# Mutating a nanobody against a bacterial HTH-type transcriptional regulator

A phenylalanine projected from a helix of the target, a bacterial helix-turn-helix (HTH) transcriptional regulator. In the starting model, a nanobody (VHH) cradled this aromatic ring and reached out to the polar residues around it. All structures and binding effects described here were computed, and none was tested by experiment.

Target sequence: MSLDRVFKALASEVRREILDALREGPKTTGELVMRFPDLSRFAVMQHLKVLWRARLVVSKKQGRERHNFLNPVPIRQVYERWVTKYEGLWAGALTELKRRAEAACARRGDEVHPTSPGVSLRRETRGGRT

Starting nanobody: EVQLVESGGGLVKPGGSLRLSCAASGFISSNTEMAWFRQAPGKEREFVSAIKSRGPPNYADSVKGRFTISRDNAKNSLYLQMNSLRAEDTAVYYCAADLSRSRGYDDDDSEVWGQGTLVTVSS

A model of the two together, with the target as the first chain:
């Protein structure tokens, strides 16, 4: 599955607001339209179609109503592909900087009191839910 | 029963102007939302502009400032004034009406569509 559709779908404030509304729970198309009084129903429906194609929203017709459900899987895929892979670059640079600082202290012959680095660099624990 | 018929399409040079009309047969209240869409060859149908029951019209970014939607309730008609036309505006233009308010909240089964009118922008 191409992530291009996901990025294009997320590149709209209206579409991000739709996704935020669906975090509260499923909503009918009519309920979503009411959230955007400055937009016509036609304009809201166009945004929904973009989100459906990106698989960020899944719809189910139930009687005369269409219910819309948030699908967080493509967002997690963006996180795993782009965010997670690039976080390691920062951690490596900090480790190298620390190594060079310790080497410089040892060359001066001063007594080096170990500074506990255990609390100075903390990994973000707010990762996605599984 | 509501039927929509578009007219006013044709061949025009880049930078030119054209005015599309959409005549509705049957009853259309002033509260009914109406819209223009277009479909270029090999592309999906896309939103152009809509006129709501209240507030200002909506426009797609690609046409904002160049196109103007208007409505004449006495003539039961919708219009699209297209100025500064470009080759990428070449498409079949469709008129649509949203009857969902008369049926409550529902899906796109409440939309009525016209047959379309061809606009070609070419030298």

Residues are numbered sequentially along each chain, not by an antibody scheme. The ring belonged to target Phe42, and around it lay the binder's Glu33 and Ala35 from the CDR1 loop, Phe37 and Phe47 from the framework, and Ala96, Asp98 and Glu111 from CDR3. Each variant was made from, and compared with, the best design so far, called the baseline.

## Asp107→Ser

In the binder's CDR3, Asp107 formed a salt bridge with target Lys61 and a hydrogen bond from its backbone to target Arg41. Serine left predicted binding about the same, and the baseline was kept. The new residue only grazed target Arg41, Lys61 and Arg64, suggesting that the lost interactions had contributed little overall.

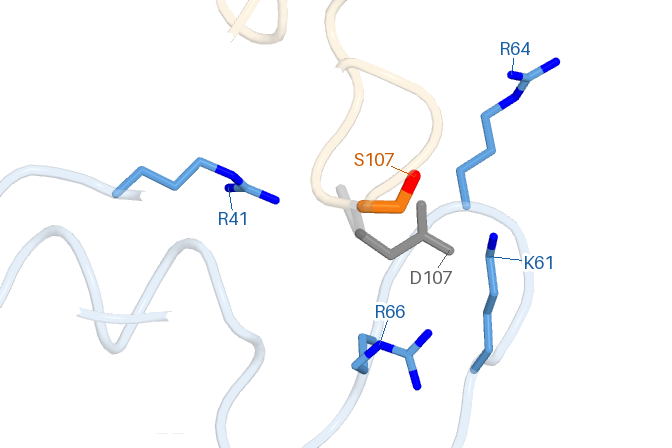
Asp107→Ser, with the old side chain in gray, the new one in orange, and target Arg41, Lys61, Arg64 and Arg66 in blue. These views use one predicted model apiece and draw its polar contacts as dashes; the discussion ignores those that don't recur across predictions.

## Ala96→Trp

Binder Ala96, at the base of CDR3, rested against target Phe42. Tryptophan here brought a large predicted loss and was discarded. The variant could not be placed reliably on the target, probably because the bulky indole competed for the space that Phe42 occupied.

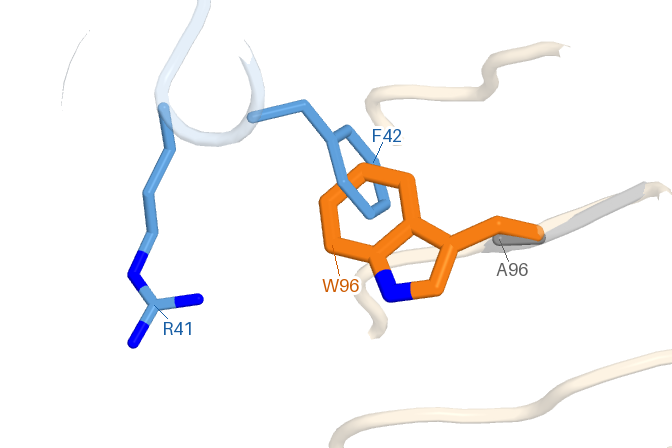
Ala96→Trp, laid onto the earlier design's pose, with target Arg41 and Phe42.

## Asp108→Met

Asp108 in CDR3 made only marginal contact with target Arg41 and Arg66. The calculation was indifferent to methionine, so aspartate stayed. Although the new side chain lay against target Met45 and Trp52, this added hydrophobic contact gave no evident advantage.

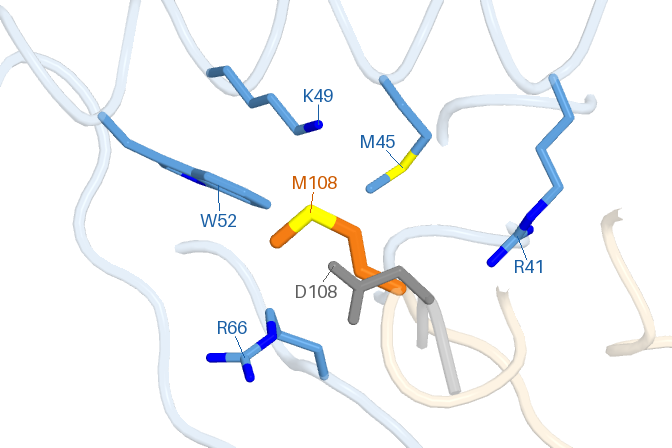
Asp108→Met beside target Arg41, Met45, Lys49, Trp52 and Arg66.

## Ser100→Arg

Ser100 in CDR3 scarcely reached target Arg41. The arginine variant was predicted to bind better and became the baseline.

Arg100 lay against target Arg41 despite their shared positive charge. Binder Arg103 also gained packing with target Val33 and Met34 and a hydrogen bond to the Val33 backbone, while binder Asp98 and Asp107 lost their salt bridges. Arginines can associate through their flat guanidinium groups and aliphatic stems, so this packing, or the accompanying loop rearrangement, may have outweighed the repulsion.

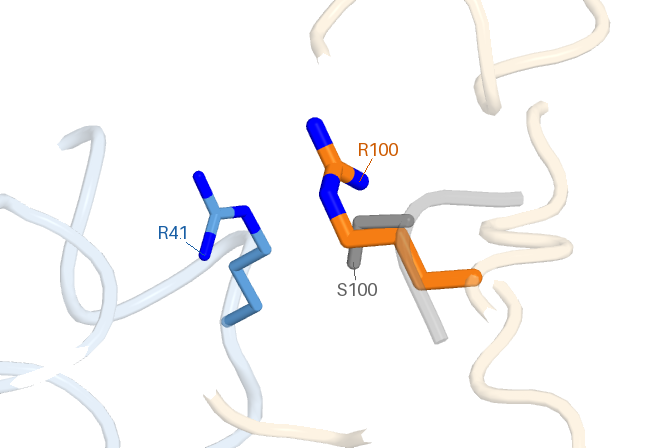
Ser100→Arg next to target Arg41.

## Arg100→Ser, Arg103→Tyr and Gly104→Tyr

In the baseline's CDR3, Arg100 leaned on target Arg41, and Gly104 brushed target Gly30 and Met34. Arg103 contacted target Val33 and Met34 and hydrogen-bonded to the backbone of Val33, Phe36 and Leu39. Together, the mutations weakened predicted binding and were dropped.

Both tyrosines met target Met34, and Tyr103 retained contact with Val33, but the backbone bonds disappeared and Ser100 had no consistent partner. Binder Asp98 regained its salt bridge to target Arg41, while binder Asp106 and Asp108 lost contacts. This variant alone could not show which mutation was responsible.

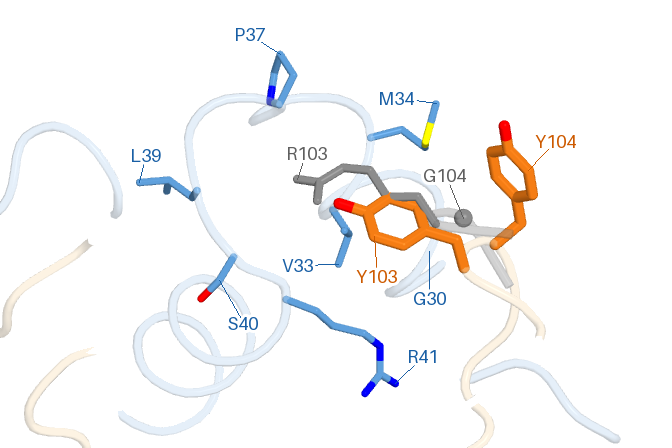
Arg103→Tyr and Gly104→Tyr among target residues including Gly30, Val33, Met34 and Leu39.

## Glu33→Asp

Glu33 in CDR1 sat against target Ser40 and hydrogen-bonded to the backbone of target Arg41. Shortening it to aspartate made no appreciable predicted difference, and the baseline stood. Asp33 preserved both interactions and touched target Phe42, although some contacts elsewhere lapsed. Either acid seemed able to reach that backbone.

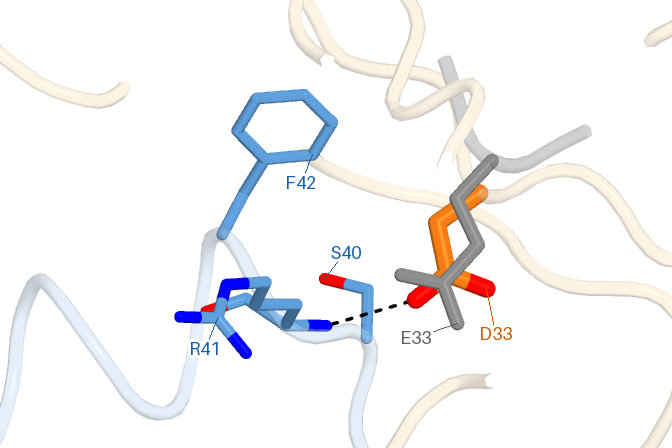
Glu33→Asp with target Ser40, Arg41 and Phe42.

## Arg100→Asn

Binder Arg100, lying alongside the like-charged target Arg41, was exchanged for neutral asparagine. The calculation disfavored this mutation, so arginine remained.

Asn100 made no lasting target contact, and binder Arg103 lost its packing with target Val33 and Met34. New salt bridges from binder Asp108 and Glu111 to target Arg41 did not compensate. Arginine's reach apparently mattered more than relief from charge repulsion.

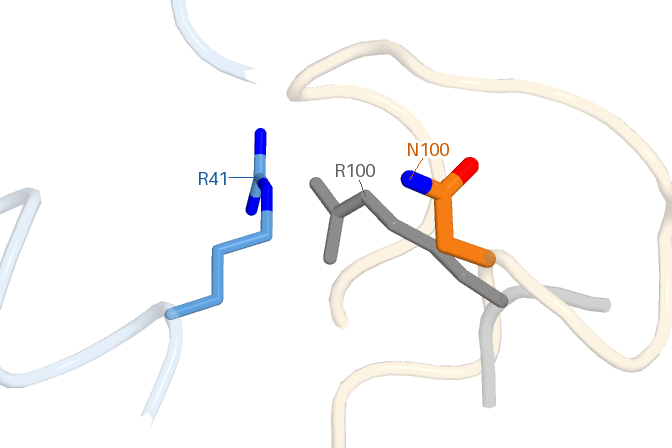
Arg100→Asn near target Arg41.

## Ala96→Leu

Leucine replaced binder Ala96, whose methyl group adjoined target Phe42. Predicted binding was weaker, and alanine was retained.

Leu96 still touched Phe42, as binder Ala50 now did, but binder Arg103 lost its hold on target Val33 and Phe36. Taken with the heavier loss for tryptophan, this suggested that extra bulk here disturbed how the ring was seated.

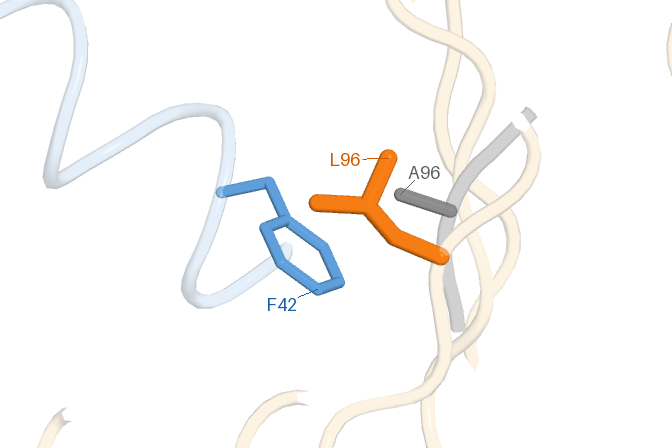
Ala96→Leu beside target Phe42.

## Gly104→Tyr

Binder Gly104, in glancing contact with target Gly30 and Met34, was now mutated alone. Predicted binding was essentially unchanged, leaving the baseline in place. Tyr104 merely skimmed target Arg64 and Glu65, so the position seemed to accept a large ring without offering it much to pack against.

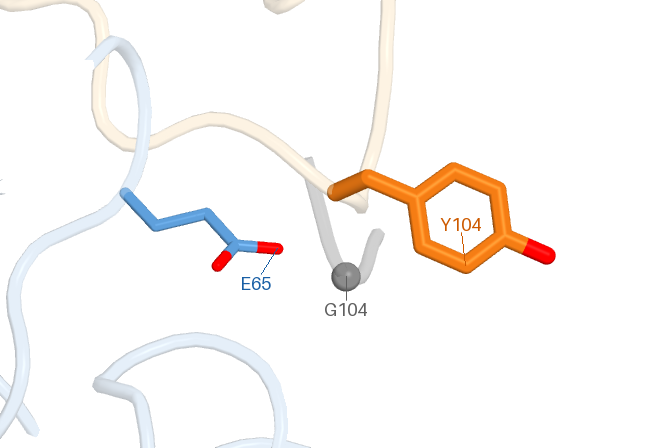
Gly104→Tyr near target Glu65, with the old binder laid onto the new pose.

## Glu111→Ile

Glu111 in CDR3 placed a charged side chain against target Phe42. Isoleucine produced a predicted gain and joined Arg100 in the baseline.

Ile111 contacted both Phe42 and Met45 of the target, and binder Ala50 also closed against the ring. A branched hydrocarbon probably suited this nonpolar patch better than a carboxylate, which is costly to withdraw from water.

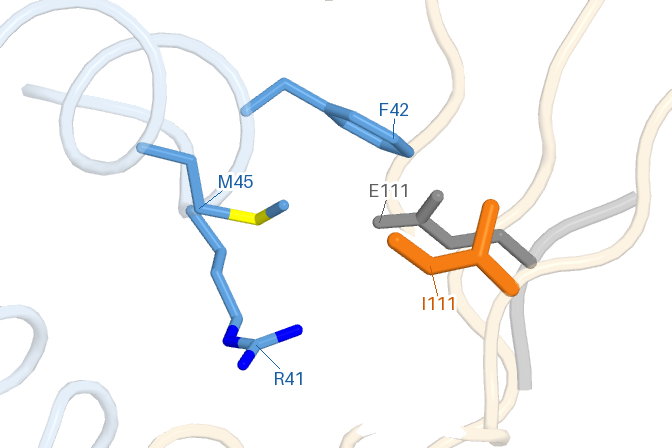
Glu111→Ile with target Arg41, Phe42 and Met45.

## Arg100→Ser

With Ile111 present, binder Arg100 still rested on target Arg41. Returning it to serine gave a variant predicted to bind worse, which was set aside.

Ser100 hardly reached Arg41, and binder Arg103 again let go of target Val33 and Met34. New hydrogen bonds from binder Asp106 to target Thr28 and Gly30 did not make up the difference. As with asparagine, a short side chain seemed unable to supply arginine's packing or support the same loop arrangement.

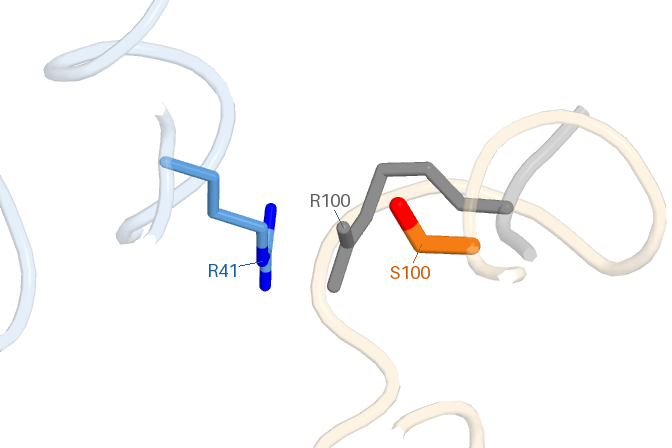
Arg100→Ser next to target Arg41.

## Lys52→Arg, Arg100→Asp and Asp108→Ser

Lys52 in CDR2 hydrogen-bonded to the backbone of target Pro37 and Asp38 and lay along Leu39 and Ser40. In CDR3, Arg100 met target Arg41, while Asp108 touched target Lys61, shared a backbone hydrogen bond with Arg64 and formed a salt bridge with Arg66. The combination was strongly disfavored by the calculation and was not kept.

Arg52 preserved the backbone bonds, but Ser108 lost regular contact with the target, and Asp100 only grazed Arg41 despite its complementary charge. Losing Arg100 probably contributed, given the earlier single mutations, though the share of each change was unresolved.

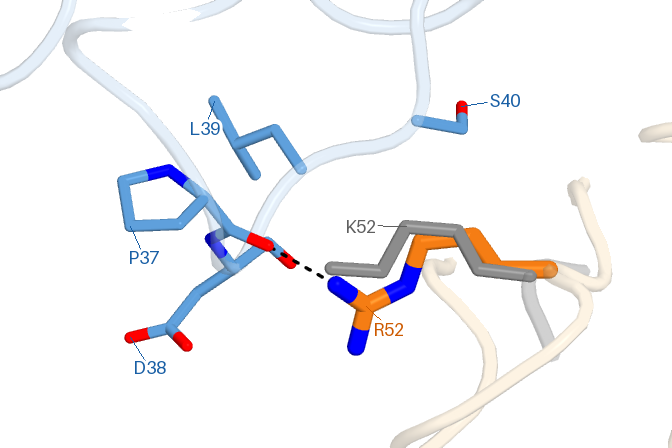
Lys52→Arg along target Pro37, Asp38, Leu39 and Ser40.

## Arg103→Tyr

Binder Arg103 hydrogen-bonded to the backbone of target Val33, Phe36 and Leu39 and lay against Val33, Met34 and Pro37. Tyrosine yielded neither a clear predicted gain nor a loss, so arginine stayed.

Tyr103 kept only the Met34 contact, while binder Asp98 gained a salt bridge and Ser110 a hydrogen bond, both to target Arg41. These may have offset the missing bonds. Since each tyrosine was tolerated alone, Arg100→Ser was the likeliest source of the loss when it was combined with Arg103→Tyr and Gly104→Tyr.

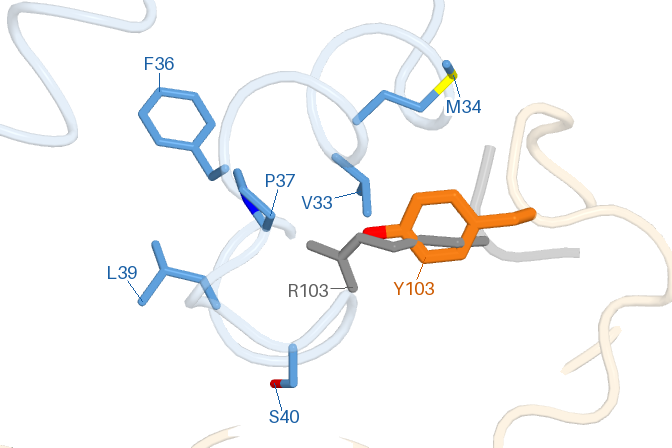
Arg103→Tyr among target Val33, Met34, Phe36, Pro37, Leu39 and Ser40.

## Gly104→Tyr, Tyr105→Asp and Asp107→Ser

In CDR3, Gly104 lightly touched target Gly30, Glu31 and Met34, Tyr105 had no regular target partner, and Asp107 now formed a salt bridge with target Arg64. Predicted binding was stronger with the mutations combined, and all three entered the baseline.

Asp105 took over the salt bridge to Arg64 and packed against it, Ser107 hydrogen-bonded to the same arginine, and Tyr104 remained peripheral. Binder Lys52, Arg103 and Asp106 gained hydrogen bonds to target Leu39, Arg41 and Gly30, respectively, although Arg103 released Val33 and Phe36. Relocating the acid may have engaged Arg64 more effectively, but Tyr105→Asp was never tried alone, so the gain belonged to the set.

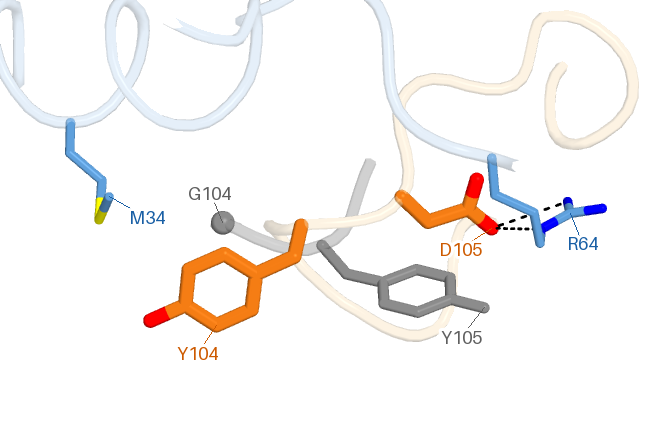
Gly104→Tyr and Tyr105→Asp near target Met34 and Arg64, with the old binder laid onto the new pose.

## Met34→Ser, Lys52→His and Ala96→Tyr

The binder's own Met34, in CDR1, just reached target Phe42, while Ala96 sat directly against that ring. Binder Lys52 bonded to the backbone of target Pro37 and Leu39 and lay along Leu39 and Ser40. This variant was predicted to bind far worse, and the baseline was retained.

No dependable arrangement of the complex emerged, so new contacts could not be assigned. Crowding by Tyr96 would fit the results for leucine and tryptophan, but the other mutations could also have contributed.

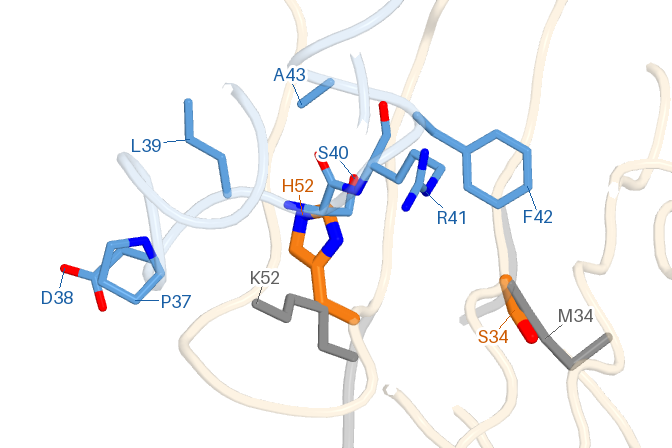
Lys52→His and Met34→Ser, laid onto the earlier design's pose, with target residues Pro37 through Ala43.

## The resulting design

The best design carried Ser100→Arg, Gly104→Tyr, Tyr105→Asp, Asp107→Ser and Glu111→Ile, all in CDR3. It showed a large predicted gain over the starting nanobody, with moderate confidence in the modeled interface.

Final sequence: EVQLVESGGGLVKPGGSLRLSCAASGFISSNTEMAWFRQAPGKEREFVSAIKSRGPPNYADSVKGRFTISRDNAKNSLYLQMNSLRAEDTAVYYCAADLRRSRYDDSDDSIVWGQGTLVTVSS

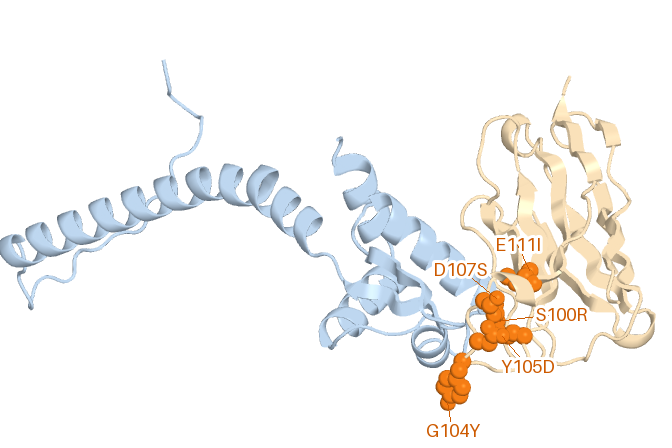
The whole final complex, with the target in pale blue, the binder in pale orange and the side chains that differ from the start as orange spheres.

## What this target wanted from a binder

The predictions favored a snug, largely nonpolar cradle for target Phe42, built from binder Ala35, Phe37, Phe47, Ala50, Ala96 and Ile111. Isoleucine was preferred to glutamate at 111, and alanine to the larger residues tried at 96. Beside this cradle, binder Glu33, Lys52 and Asn58 supplied hydrogen bonds to the target backbone between Pro37 and Arg41, with aspartate serving about equally well at 33.

In CDR3, the calculation favored a long arginine at 100 against target Arg41, despite the like charges. It also favored Asp105 and Ser107 around target Arg64, introduced together with Tyr104. Single mutations at binder positions 103, 104, 107 and 108 made little predicted difference, even when they added or removed attractive-looking contacts. The changes to avoid, according to these predictions, were added bulk at 96 and a short side chain at 100.